Researcher: The target is the bacterial large ribosomal subunit protein bL21. The site is a surface of strands and loops where greasy side chains lie among charged ones, so a binder has to cover the former while accommodating the latter. We start from a nanobody, with both chains numbered sequentially.

Target: MSKEYAVINAGSKQYVVSQGDILRIETVGKEKGEEITFTPIAIKNGDLLVTDKEVLKDKSVKGTVVRNGRAKKIVVFKMKRRKDERKKRGHRQNFTEVKITGIA

Starting nanobody: QVKLEESGGGLVQAGRSLRLSCAASEHLSSFLLMGWFRQAPGKERESVAVIVTEDGITSYADSVKGRFTISRDNAKKTLYLQMNSLKPEDTAVYYCAAWGRRPGRESSWGQGTQVTVSS

Structure prediction before any mutation:
Amino acid sequence: MSKEYAVINAGSKQYVVSQGDILRIETVGKEKGEEITFTPIAIKNGDLLVTDKEVLKDKSVKGTVVRNGRAKKIVVFKMKRRKDERKKRGHRQNFTEVKITGIA
Amino acid sequence: QVKLEESGGGLVQAGRSLRLSCAASEHLSSFLLMGWFRQAPGKERESVAVIVTEDGITSYADSVKGRFTISRDNAKKTLYLQMNSLKPEDTAVYYCAAWGRRPGRESSWGQGTQVTVSS
């Protein structure tokens, strides 16, 4: 655990990442091969832990889009007690898969 | 599923102290990083105090340095925030957060505990 890592905001969620990590995030409207930049909320490098917003605004975490996709979550079969209405509900989440290329 | 549960919030007069607790469903060594964040009405959630579980290195927001102390009790699976010399601007919902060791894992968050500091 002496390797550098960062906590990033990606959409509505936060992730711990290091160079080389692959993660799925909420879609960002970028195509495969494009660079994406995240602003970290924390960086750990050796004995140094940086959480000061003013220092972090000059830092970045870079990634490359590996692919975009749409995950189909569990289809929830929902039936009202009346037999005249049946609904299948699919939860679809667009995602972007990103490989983290560096923390600077 | 990691569960985090905060407690210890409440209404307190300025200048007084409060200790927040965050009970985890797992041993704290299973996390890489834990911390306290807060969100005041109309503001974005901000980092208050963060601790690296392996080496105990901490970092604090400038606004709380010298007043707040993050600590933990591994036997009780509990993270603490000791808040001394409280000010009205510390009024917020305080959240406990933890990040696992696996790459790409999203954060785990508690439901939050309200801290209100009156004059």
């Amino acid at each position: 655990m002496s390797k550098e890592y960062a906590v990033i905001n990606a959409g509505s969620k936060q992730y711990v990442v290091s160079q080389g990590d692959i993660l799925r995030i909420e879609t960002v409207g970028k195509e495969k091969g494009e660079e994406i930049t995240f602003t970290p909320i924390a960086i750990k490098n050796g004995d140094l832990l940086v959480t000061d917003k003013e220092v972090l605004k000059d830092k970045s975490v870079k990634g490359t889009v590996v692919r975009n996709g749409r995950a189909k979550k569990i289809v929830v079969f929902k039936m009202k007690r009346r037999k005249d209405e049946r609904k299948k509900r699919g939860h679809r989440q667009n995602f972007t898969e990103v490989k983290i290329t560096g923390i600077a | 599923q990691v569960k985090l549960e905060e407690s210890g919030g409440g209404l307190v007069q300025a200048g007084r102290s409060l200790r927040l607790s965050c009970a985890a469903s797992e041993h704290l060594s299973s996390f890489l990083l834990m911390g306290w964040f807060r969100q005041a009405p109309g503001k974005e959630r901000e980092s208050v105090a963060v601790i690296v579980t392996e080496d105990g290195i901490t970092s604090y927001a400038d606004s709380v340095k010298g007043r707040f102390t993050i600590s933990r009790d591994n036997a009780k699976k509990t993270l603490y925030l000791q808040m001394n010399s409280l000010k009205p601007e510390d009024t917020a919902v305080y959240y406990c957060a933890a990040w696992g060791r696996r790459p790409g894992r999203e954060s785990s968050w508690g439901q939050g505990t309200q801290v209100t500091v009156s004059s």

Modeller: Nothing here is measured: the structures are predicted, and each swap's effect is inferred from the model's score for the interface. Each round is compared with the reference, the best design so far.

Researcher: What comes of I57->L in the binder's CDR2 with R105->V in CDR3?

Modeller: The score is about level, so the reference stays. Leucine keeps isoleucine's packing on target D47 and L49 and adds K44, while position 105 only grazes the target with either residue.

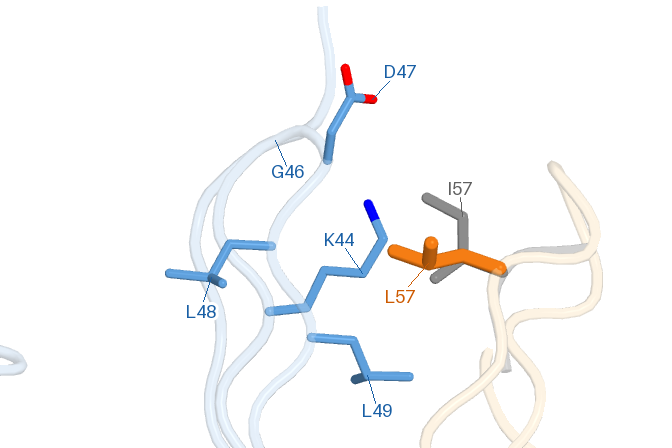
I57->L near target K44, D47 and L49, with the old side chain gray, the new orange and the target blue. The close-ups each come from a single predicted structure, whose polar contacts are dashed; the text follows the consensus of the predictions, so the two can differ.

Researcher: And R101->H in CDR3?

Modeller: It is essentially tied, and is not kept. Neither side chain holds a steady target contact here.

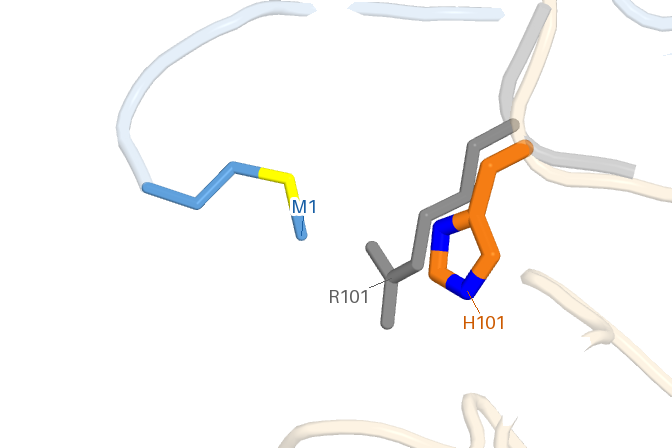
R101->H, with target M1.

Researcher: What about W99->F, also in CDR3?

Modeller: That is far superior by the score and becomes the reference. Tryptophan lies against target V7, Q14, Y15 and V16. Phenylalanine keeps V7 and Q14, gives up the other two and reaches I41. The smaller, wholly nonpolar ring may fit better against the target's V7 and I41.

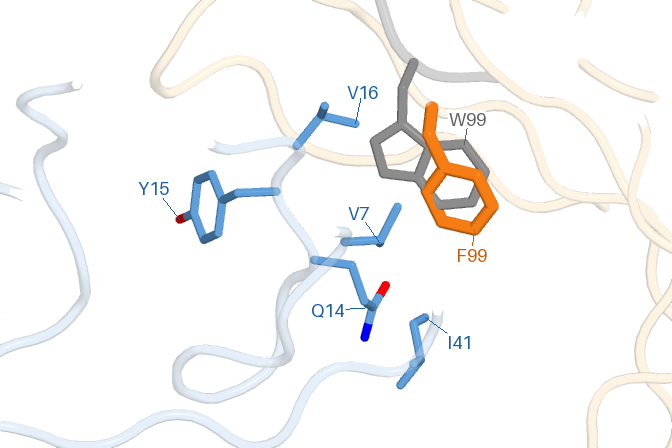
W99->F among target V7, Q14, Y15, V16 and I41.

Researcher: How does L33->D in CDR1 fare with D55->E in CDR2?

Modeller: The pair is far inferior by the score, and no reliable binding pose emerges. In the reference, L33 rests on target Y5 and D55 forms a salt bridge with target K44. Burying a carboxylate against that ring could be costly, though the longer acid at 55 may contribute.

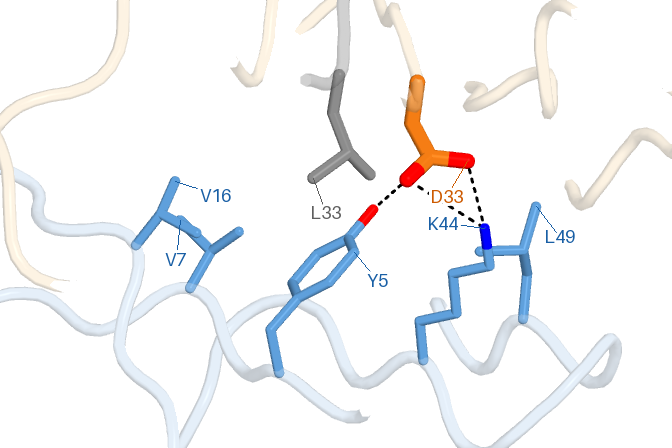
L33->D near target Y5, V7 and V16.

Researcher: Suppose we combine I57->R and R105->Y.

Modeller: By the score, that is far inferior. Arginine gains a salt bridge to target D47 and hydrogen bonds to the backbone of G46 and D47, but loses isoleucine's packing on L49 and brings positive charge near K44. The binder's D55 also loses its bridge to K44. Position 105 stays peripheral, so I suspect the arginine, whose new polar bonds may not repay those losses.

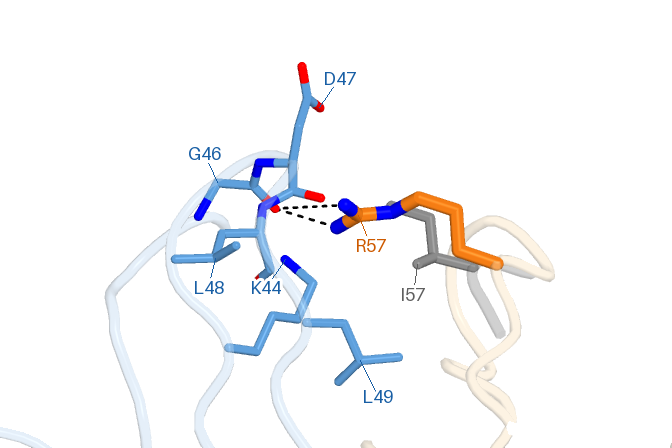
I57->R beside target K44, G46, D47 and L49.

Researcher: What happens with L32->I and L33->K in CDR1?

Modeller: The variant scores as far inferior and cannot be placed with confidence. Both leucines cover target Y5 in the reference. Isoleucine preserves that hydrophobic character, so the charged lysine is the likelier problem.

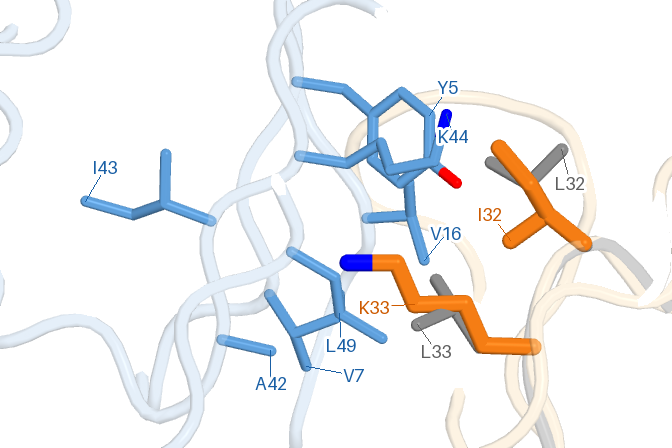
L32->I and L33->K near target Y5, V7 and V16, overlaid on the earlier design's pose.

Researcher: And S107->Y in CDR3?

Modeller: Far inferior by the score. Serine nestles against target Q14, with a backbone-to-backbone hydrogen bond and a further one to the same residue. Tyrosine loses both and hardly reaches Q14, probably because its ring is too bulky for so close an approach.

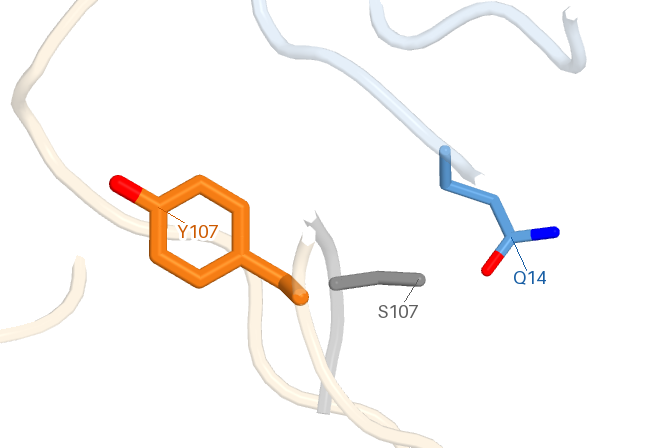
S107->Y beside target Q14.

Researcher: How about L33->M with I57->L?

Modeller: This is superior by the score, and both swaps enter the reference. Methionine retains leucine's contact with target Y5 and extends to V7 and A42, although binder L32 slips off Y5 and V50 off target L49. Position 57 keeps the same partners. Since I57->L was part of a tie earlier, methionine's flexible, nonpolar reach is the more plausible cause.

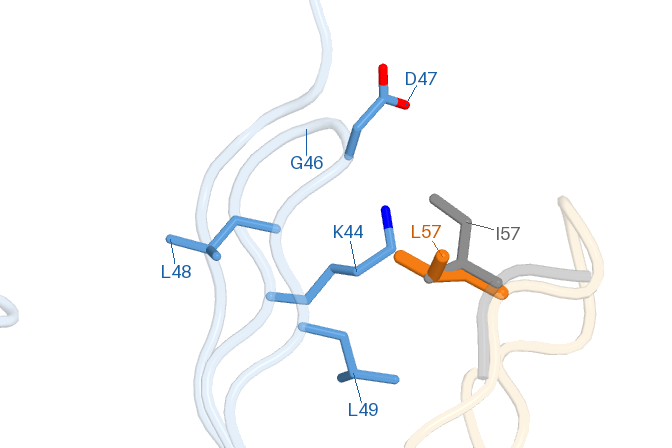
I57->L against target K44, D47 and L49.

Researcher: What do G100->P and E106->P do in CDR3?

Modeller: They leave the design far inferior by the score. Position 100 still just brushes target V16. Proline at 106 keeps glutamate's packing on target K13 and Y15 without its salt bridge to K13, and binder F99 loses target I41. Two prolines may constrain the loop in an unsuitable shape.

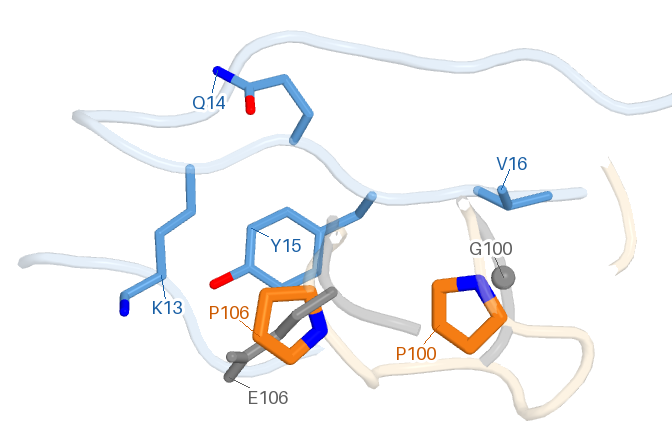
G100->P and E106->P along target K13 through V16.

Researcher: Take L32->G with L57->I.

Modeller: The score rates it inferior. L32 only skims target Y5 and V16, and glycine retains just a faint touch on Y5. Isoleucine at 57 keeps target D47 and L49 but loses K44. Either reduced coverage or a looser CDR1 could be responsible.

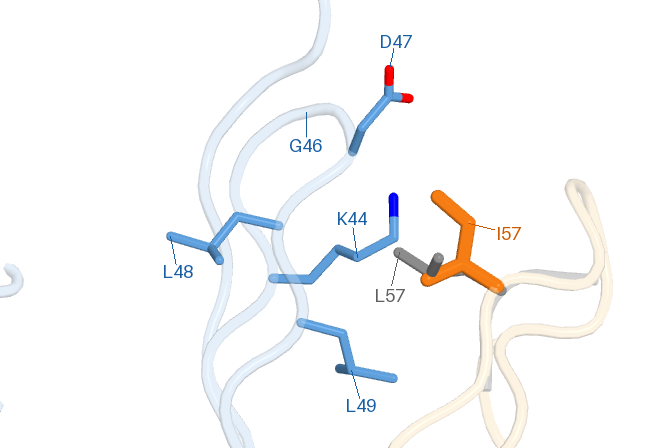
L57->I near target K44, D47 and L49.

Researcher: And L57->Y together with F99->E?

Modeller: Far inferior by the score, with no dependable model of the complex. Glutamate puts a charge where phenylalanine covers target V7 and I41, and tyrosine may crowd leucine's place by target K44, D47 and L49. Their effects cannot be separated.

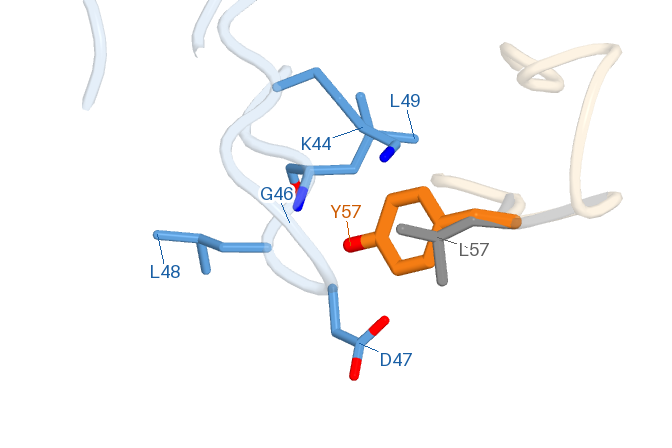
L57->Y near target K44, D47 and L49, overlaid on the earlier design's pose.

Researcher: What does M33->Y give?

Modeller: A design far inferior by the score, whose docking is also uncertain. Methionine fits against target Y5, V7 and A42, where a broad, rigid ring presumably lacks room. With the aspartate and lysine variants, this suggests a need for a slim, nonpolar side chain.

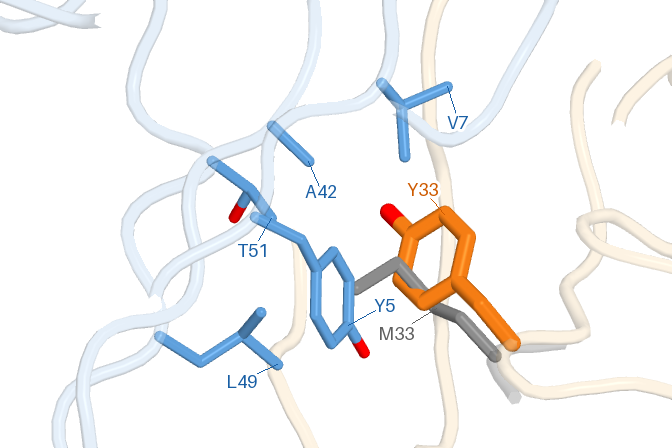
M33->Y near target Y5, V7 and A42.

Researcher: How do F99->L and E106->D compare with the reference?

Modeller: By the score they are far inferior. Leucine holds none of phenylalanine's contacts with target V7, Q14 and I41. Aspartate keeps the salt bridge to target K13 but loses the packing on K13 and Y15, and binder S107 loses a hydrogen bond to Q14. Hydrophobicity alone may be insufficient at 99, though both swaps shed contacts.

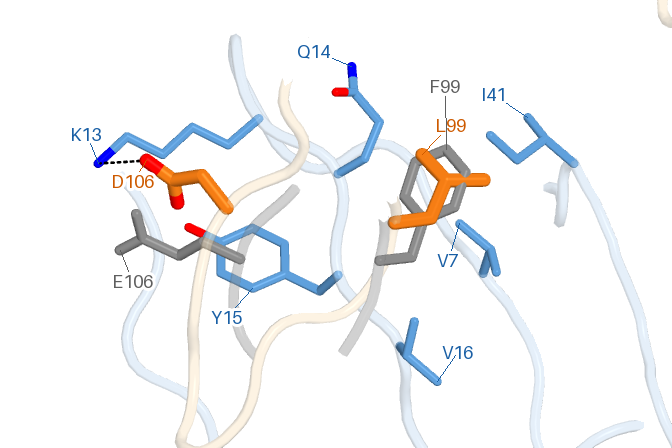
F99->L and E106->D near target V7, K13, Q14, Y15 and I41.

Researcher: What about R105->E alone?

Modeller: It comes out inferior by the score. In this reference, arginine leans on target L23, whereas glutamate only grazes Q14, Y15 and V16. Binder P103 and G104 gain contacts with target D21 and V16, so the loop appears to resettle, and the contacts do not clearly explain the decline.

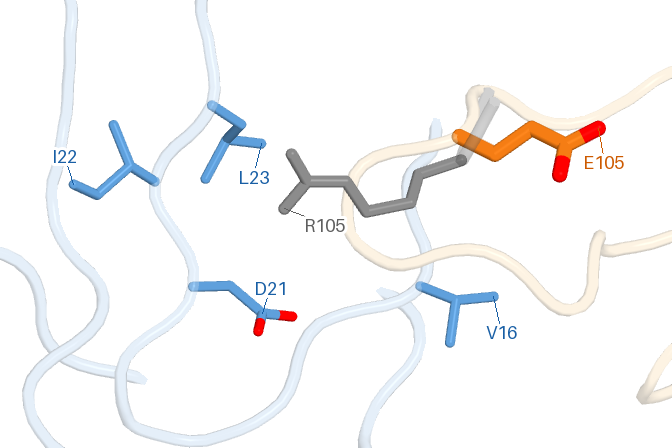
R105->E near target V16, D21 and L23.

Researcher: And L32->I paired with E106->N?

Modeller: That pair is superior by the score and is carried forward. Isoleucine sits firmly on target Y5 and V16, which leucine only skims. Asparagine keeps glutamate's contact with target Y15 but gives up K13, salt bridge included. Tighter nonpolar packing may explain the gain, though neither swap is isolated. The bridge is evidently dispensable in this combination.

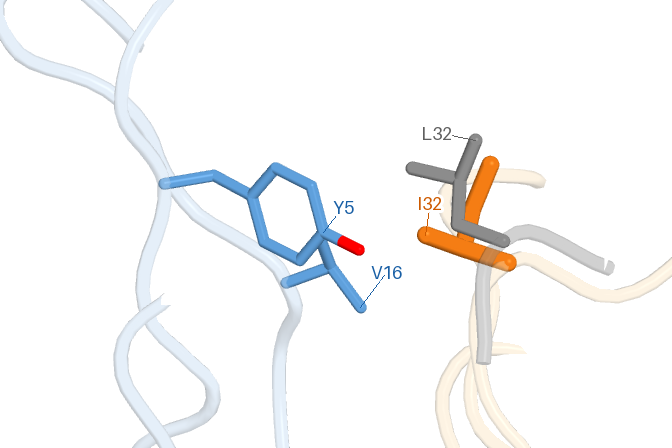
L32->I against target Y5 and V16.

Researcher: What follows from L57->I with N106->P?

Modeller: The result is inferior by the score. Both residues at 57 contact target D47 and L49, and proline adds target K13 to asparagine's Y15. Binder D55 now sits near the like-charged target D47, but the contacts offer no firm explanation.

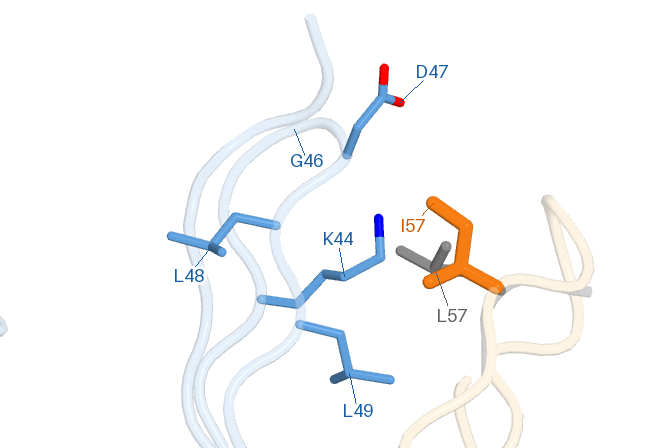
L57->I beside target D47 and L49.

Researcher: And N106->P by itself?

Modeller: Also inferior by the score, so proline alone is enough to cause a decline. It again adds target K13, but binder M33 loses target V7, F99 loses Q14, and E44 loses its salt bridge to K53. Despite some gains elsewhere in CDR3, a stiffer backbone may shift the wider fit.

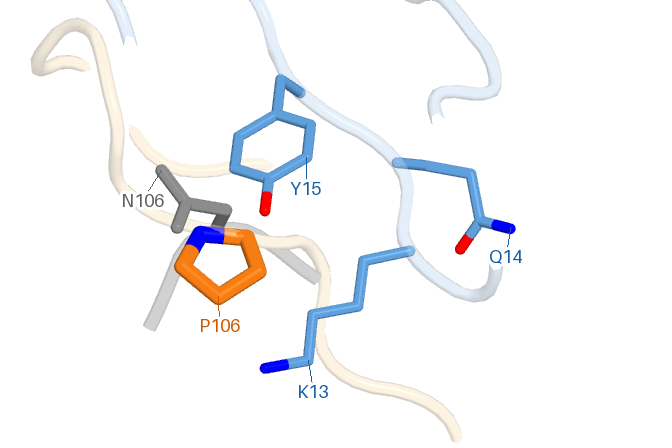
N106->P beside target K13, Q14 and Y15.

Researcher: What does S107->A do?

Modeller: It is inferior by the score. Alanine still fits against target Q14 and bonds backbone to backbone, but lacks serine's hydroxyl and the additional hydrogen bond. Binder M33 also loses target V7. Alongside the tyrosine result, this suggests that both small size and hydrogen bonding matter.

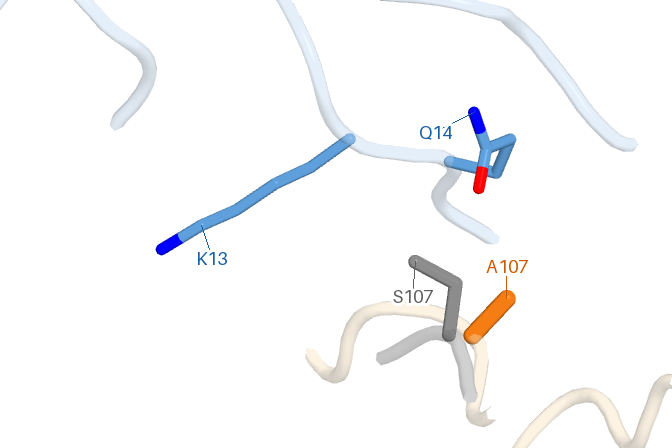
S107->A near target K13 and Q14.

Researcher: Which design is best overall?

Modeller: The one carrying L32->I, L33->M, I57->L, W99->F and E106->N. It is far superior to the start by the score, with a confidently predicted interface.

Its sequence: QVKLEESGGGLVQAGRSLRLSCAASEHLSSFIMMGWFRQAPGKERESVAVIVTEDGLTSYADSVKGRFTISRDNAKKTLYLQMNSLKPEDTAVYYCAAFGRRPGRNSSWGQGTQVTVSS

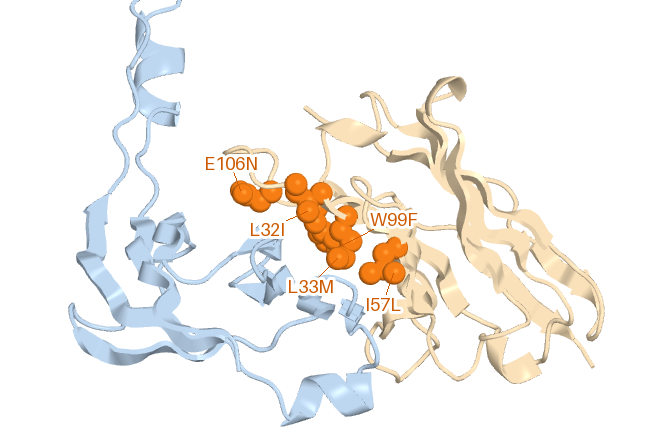
The final complex, with the target pale blue, the binder pale orange and the changed side chains as orange spheres.

Researcher: So what does this target want from a binder?

Modeller: The predictions favor well-fitted nonpolar cover for the target's Y5, V7, V16, I41 and A42. On the binder, that means phenylalanine at 99, a slender chain such as methionine at 33, and an aliphatic one such as isoleucine at 32. Another aliphatic residue at 57 joins V52 over target L49.

Around that core, they favor serine at 107, hydrogen bonding to target Q14 alongside framework W109, and they accept neutral asparagine at 106 against target Y15. Binder D55, R101 and E44 form modelled salt bridges with target K44, D21 and K53, though their individual value is not established.

They disfavor tyrosine at 33 or 107, proline at 106 and glutamate at 105. On the weaker evidence of paired swaps, charges at 33, 57 and 99 are also best avoided.